Engineer: The target is a RelE/ParE family toxin of a type II toxin-antitoxin system, from Candidatus Wolfebacteria.

Target sequence: MYKIVYTKVFERDFKKLDNSIAKRILDKISELAQNPHNIELLKHSPKDLPNLCKLRMGDWRILFWTDFKNKIITLYAVEHRSKIYRNLE

Starting nanobody, numbered sequentially along the chain: QVQLQESGGGLVQAGGSLRLSCAASGNISDIYFMGWYRQAPGKEREFVAAISRLGTTVYADSVKGRFTISRDNAKNTVYLQMNSLKPEDTAVYYCASDNRSYWGQGTQVTVSS

This is the structural model for those sequences.
């Protein structure tokens, strides 16, 4: 099982979510920590955020890094799919 | 390396109230989310409520407005205030942390009509 690390950006994003989306995101985070297979890299990661991964949840994305050696997942952000690249800048 | 201990379960009449507690110990600096799940006989464990270290709360639709989750970071304890209890709330209530990485042993809540 992977350890989850939460960033301040993720905390800010999560706080703004309505209850139904937040509940689904908690489920997805738990699934990811148990089995981080099928990870998708963000095709256009900013240079200061290299190798950022995404997990789809409807119209939303959970953005994170995975350290397979230490079994750590670092949650970076939660964003609507139409806004992902604006916040990364 | 985290231990969770629930308390506060019991028998209560419909319409009544009960307050559950979950005390966390061990490597508690790693705990960001704490929450409650419940399991009725013959059913799968279901989400009830969760609270982040910063106090952000999430509720299942079936309990929103009746249950309140709160957190005392100084005591590393999470509370579930359950009001307007219904027989359908009868279950074993489990405390969980770190997106279900650690679980308590459970506490029985029984709501009689």
């Amino acid at each position: 099982m992977y350890k989850i690390v939460y960033t301040k950006v993720f905390e800010r994003d999560f706080k703004k979510l309505d209850n139904s989306i937040a509940k689904r995101i908690l489920d997805k985070i738990s699934e990811l920590a148990q089995n981080p297979h099928n990870i998708e890299l963000l095709k256009h990661s900013p240079k200061d955020l290299p190798n950022l991964c995404k997990l789809r949840m409807g119209d939303w994305r959970i953005l994170f890094w995975t350290d397979f050696k230490n079994k750590i997942i670092t949650l970076y952000a939660v964003e609507h799919r139409s806004k992902i690249y604006r916040n990364l800048e | 390396q985290v231990q969770l201990q629930e308390s506060g379960g019991g028998l209560v009449q419909a319409g009544g109230s009960l307050r559950l507690s979950c005390a966390a110990s061990g490597n508690i600096s790693d705990i960001y989310f704490m929450g409650w799940y419940r399991q009725a006989p013959g059913k799968e464990r279901e989400f009830v409520a969760a609270i982040s270290r910063l106090g952000t709360t999430v509720y299942a639709d079936s309990v929103k407005g009746r249950f309140t989750i709160s957190r005392d970071n100084a005591k590393n304890t999470v509370y579930l205030q359950m009001n307007s209890l219904k027989p359908e709330d009868t279950a074993v209530y489990y405390c969980a942390s770190d997106n279900r990485s650690y679980w308590g042993q459970g506490t029985q809540v029984t709501v009689s009509s």

Analyst: Every structure and binding outcome here is a prediction, with no measurement behind it.

Engineer: What does the first trial, L54Y in the binder's CDR2, do?

Analyst: It gives a predicted gain and becomes the baseline. Tyrosine lies against target E11, as leucine does. Nearby, binder S52 and T56 gain hydrogen bonds to E11, and T56 now meets target K15. The larger ring may settle the loop so that these hydroxyls reach the carboxylate.

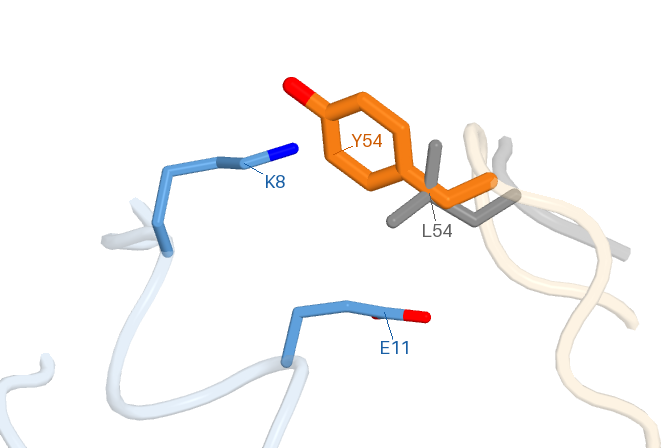
L54Y near target K8 and E11, with the old side chain gray, the new one orange and target residues blue. In every panel, a dashed line is a polar contact in that particular model; the text goes by what most predictions agree on, which may be fewer bonds.

Engineer: What about D30T, Y32V, Y59I and D98H together?

Analyst: Predicted binding is greatly reduced, and the model cannot place the binder reliably. In the baseline, binder D30 forms a salt bridge with target K3, Y32 contacts target Y6 and hydrogen-bonds to E11, Y59's backbone bonds to target N19, and D98 grazes Y6. No single swap can be blamed.

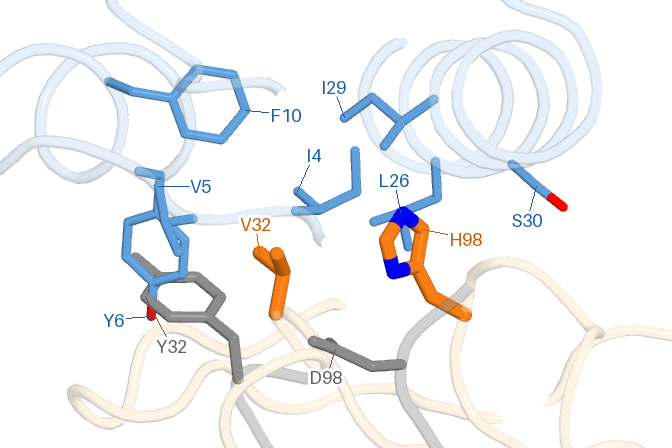
Y32V and D98H, with target residues including Y6, F10 and L26.

Engineer: And Y32L alone, in CDR1?

Analyst: A large predicted loss, with no dependable binding geometry. Leucine remains hydrophobic, but it probably cannot replace both the ring against target Y6 and the hydroxyl that bonds to E11.

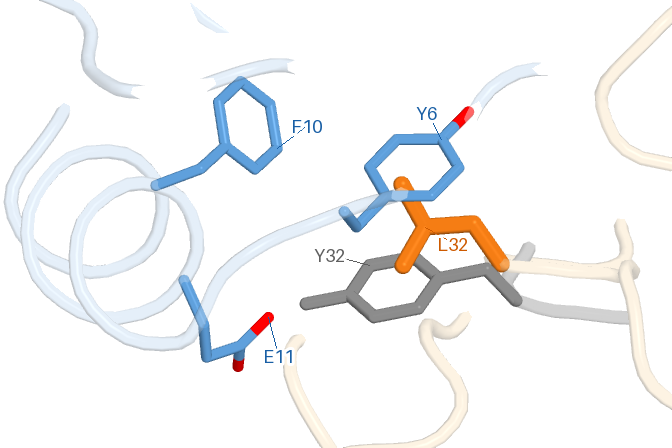
Y32L laid onto the baseline's pose, with target Y6, F10 and E11.

Engineer: How does V58T in CDR2 fare?

Analyst: It scores far below the baseline, and its placement is uncertain. Valine nestles among target F14, A22, K23 and L26. Threonine has nearly the same shape, so the likely cost is burying a hydroxyl in a mostly nonpolar patch.

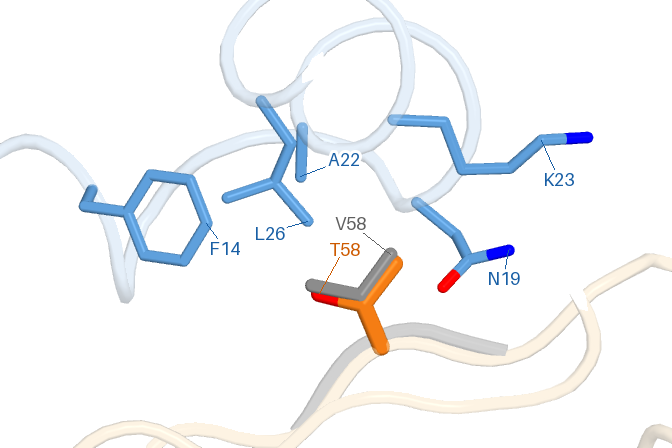
V58T laid onto the baseline's pose, with target F14, N19, A22, K23 and L26.

Engineer: What happens next door with Y59F?

Analyst: Predicted binding is essentially unchanged, so tyrosine stays. Both residues bond to target N19 through the backbone, which does not need the side-chain hydroxyl.

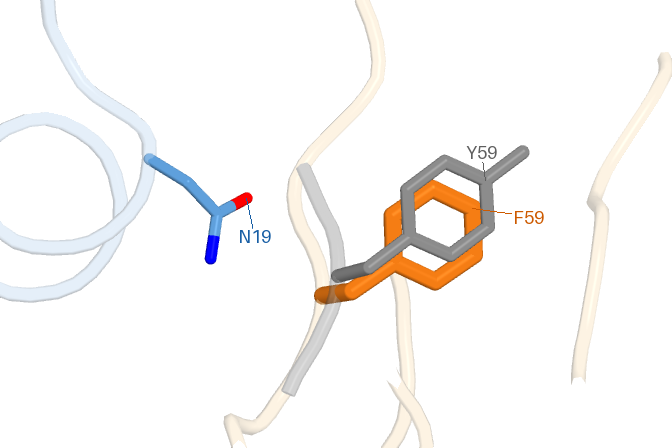
Y59F beside target N19.

Engineer: What does N99K do in CDR3?

Analyst: It is predicted to destabilize the complex severely, and no trustworthy arrangement emerges. Asparagine fits against target I4, S30 and A33 and hydrogen-bonds to Y6. A long, charged lysine may be hard to accommodate among those residues.

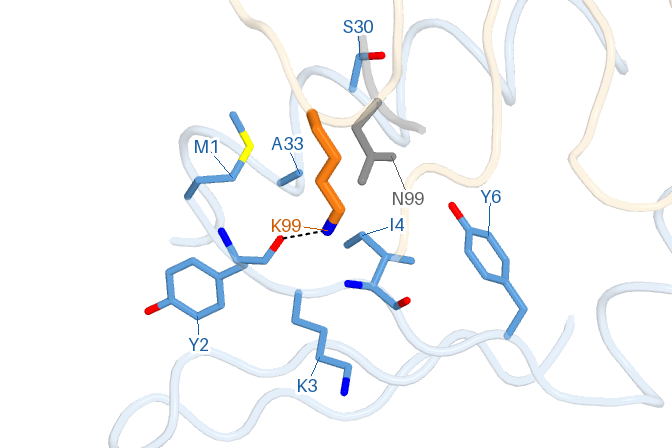
N99K, with target residues including I4, Y6, S30 and A33.

Engineer: And S52Y in CDR2?

Analyst: Predicted affinity decreases sharply, and the binder's position is unresolved. Serine donates a hydrogen bond to target E11. Tyrosine also has a hydroxyl, but carries it much farther out, on a ring that probably crowds the site.

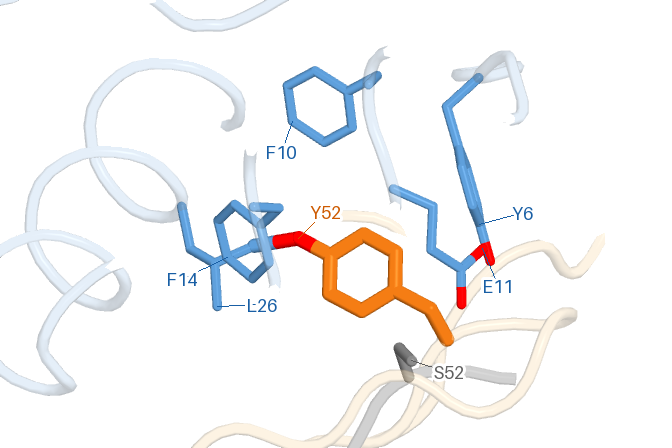
S52Y, with target Y6, F10, E11, F14 and L26.

Engineer: How does Y59T compare?

Analyst: It brings a predicted loss. The backbone bond to target N19 survives, while binder N99 loses contact with target S30. Threonine's branching near the backbone might shift the binder, but the contacts give no clear cause.

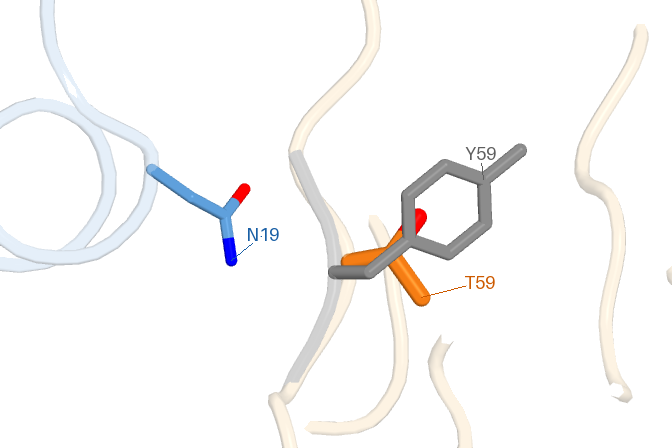
Y59T beside target N19.

Engineer: What about Y32R?

Analyst: Predicted binding is much reduced, and the model settles on no reliable complex. Arginine could in principle pair with target E11, but it apparently cannot reproduce tyrosine's combined fit against Y6 and E11.

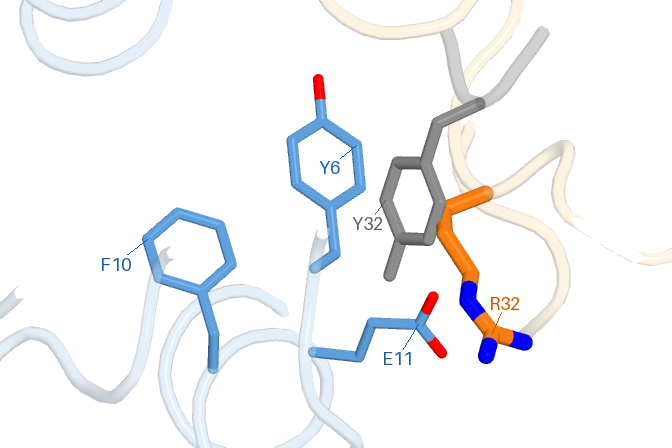
Y32R, with target Y6, F10 and E11.

Engineer: What comes of S101Q in CDR3?

Analyst: Predicted affinity increases, and this is the new baseline. Serine only brushes target M1, whereas the longer glutamine rests against it. That added contact may outweigh the hydrogen bond that binder R100 loses to target S30.

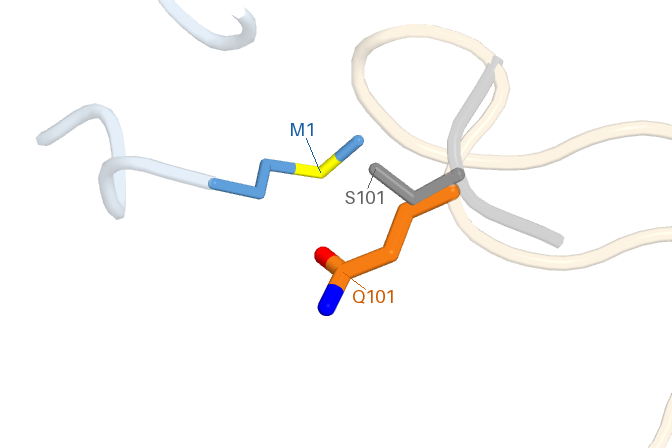
S101Q beside target M1.

Engineer: And R53K in CDR2?

Analyst: It scores about level with the baseline and is not kept. Neither side chain makes lasting contact with the target, and the positive charge is conserved.

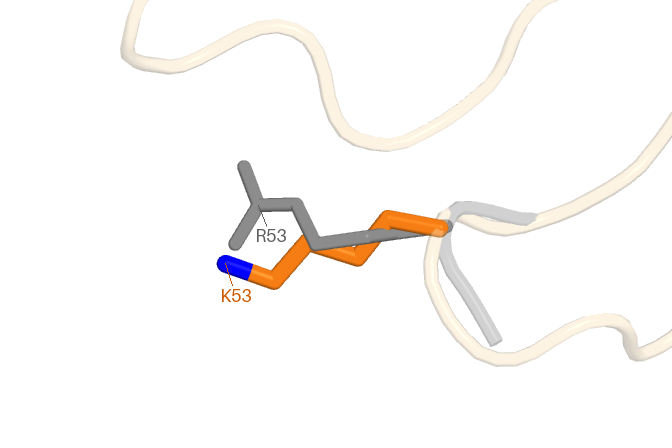
R53K, with no target residue close enough to draw.

Engineer: What does Y59Q do?

Analyst: Predicted binding hardly moves, so tyrosine remains. Glutamine keeps the backbone bond to target N19, suggesting that an aromatic ring is unnecessary here.

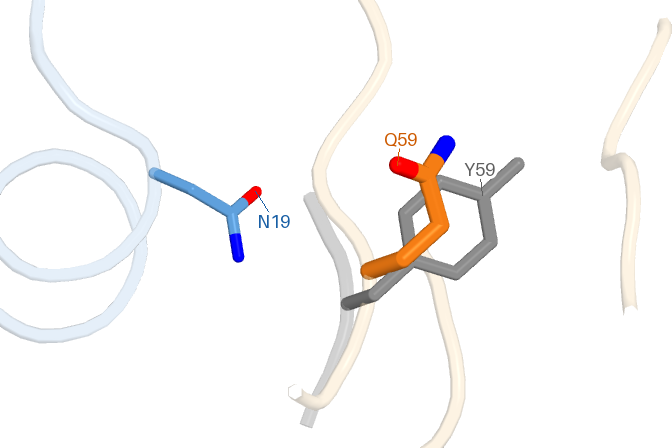
Y59Q beside target N19.

Engineer: How about D30E in CDR1?

Analyst: There is no clear predicted change, and the baseline stands. Aspartate's salt bridge to target K3 disappears, and glutamate finds no steady partner. That bridge seems to contribute little.

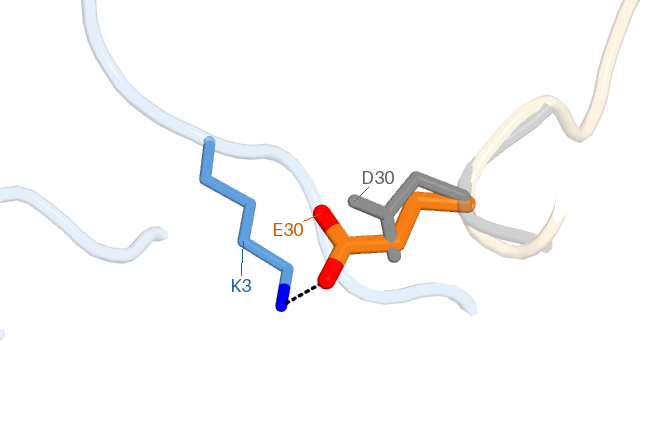
D30E near target K3.

Engineer: What if D30S, Y54L, N99G and R100G come together?

Analyst: The result is a large predicted loss. The binder's salt bridges from D30 to target K3 and from R100 to target D27 vanish. Glycine at 99 gives up the bond to target Y6 and most of the contact with S30 and A33. L54 and Y32 lie against target E11, but binder Y32, S52 and T56 all lose their hydrogen bonds to it. This fits a supporting role for Y54, though the swaps' effects cannot be separated.

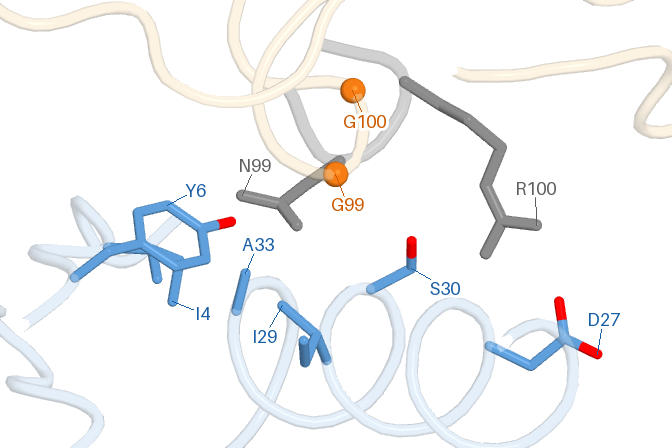
N99G and R100G, with target residues including Y6, D27, S30 and A33.

Engineer: And Y32E?

Analyst: It scores far below the baseline. Glutamate touches target V5 and Y6, but the hydrogen bond to E11 is gone, and binder N99 loses contact with target S30. Repulsion from E11 may add to the cost of removing tyrosine, which leucine and arginine also fail to replace.

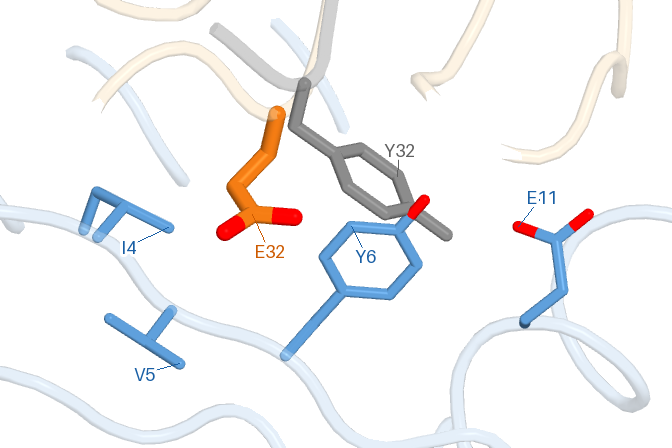
Y32E, with target I4, V5, Y6 and E11.

Engineer: What happens with T57K in CDR2?

Analyst: Predicted affinity stays about the same, and threonine is retained. Either residue only skims target N19, so the added charge probably has little to engage.

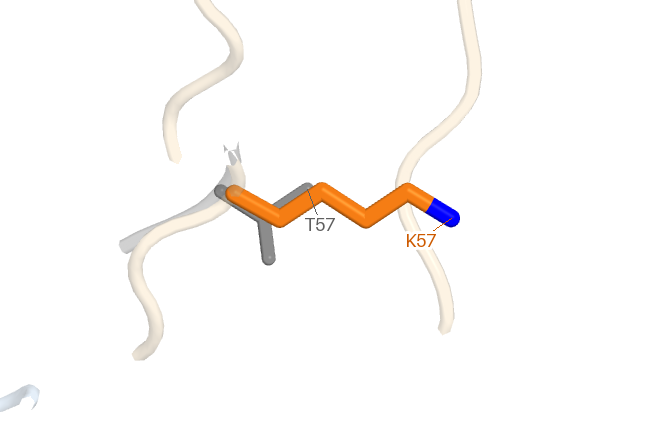
T57K, with no target residue close enough to draw.

Engineer: What about S29F, I31V, R53K and N99V together?

Analyst: Predicted binding is improved, and all four swaps enter the baseline. Binder positions 29, 31 and 53 have no steady target contact before or after. Valine at 99 gives up asparagine's bond to target Y6, keeps S30 and A33, and adds I29. Binder D98 now lies against Y6 and hydrogen-bonds to it. A compact nonpolar residue plausibly suits this patch, but N99V is not tested alone, so the credit belongs to the group.

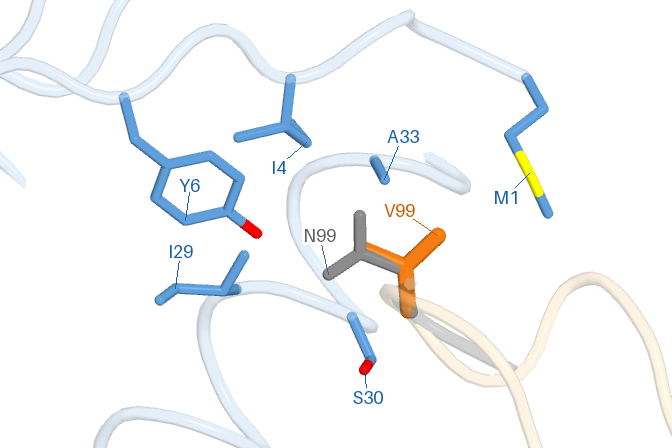
N99V, with target residues including Y6, I29, S30 and A33.

Engineer: Which design is best overall?

Analyst: That one, carrying S29F, I31V, R53K, L54Y, N99V and S101Q. It scores far above the start, and its interface is modelled with confidence.

Final sequence: QVQLQESGGGLVQAGGSLRLSCAASGNIFDVYFMGWYRQAPGKEREFVAAISKYGTTVYADSVKGRFTISRDNAKNTVYLQMNSLKPEDTAVYYCASDVRQYWGQGTQVTVSS

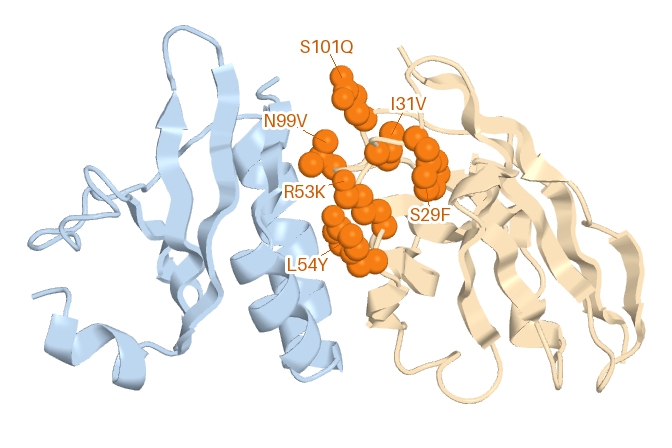
The whole final complex, with the target pale blue, the binder pale orange and the side chains that differ from the start as orange spheres.

Engineer: What does this target want from a binder?

Analyst: The predictions favor hydroxyl donors around target E11: tyrosine at binder 32, serine at 52 and threonine at 56, with tyrosine at 54 alongside. They also favor nonpolar cover for the patch around target F14 and L26, supplied by binder V58 and F33. Framework F47 meets target K23, though neither phenylalanine is varied.

In CDR3, the best design has D98 bonding to target Y6, compact V99 against I29, S30 and A33, R100 paired with D27, and Q101 reaching M1. Only the glutamine's predicted benefit is isolated. Binder 59 bonds to target N19 through its backbone and accepts tyrosine, phenylalanine or glutamine, while 30, 53 and 57 tolerate the single swaps tried.

The predictions argue against replacing binder Y32, or placing a bulky ring at 52, a polar group at 58, threonine at 59 or lysine at 99.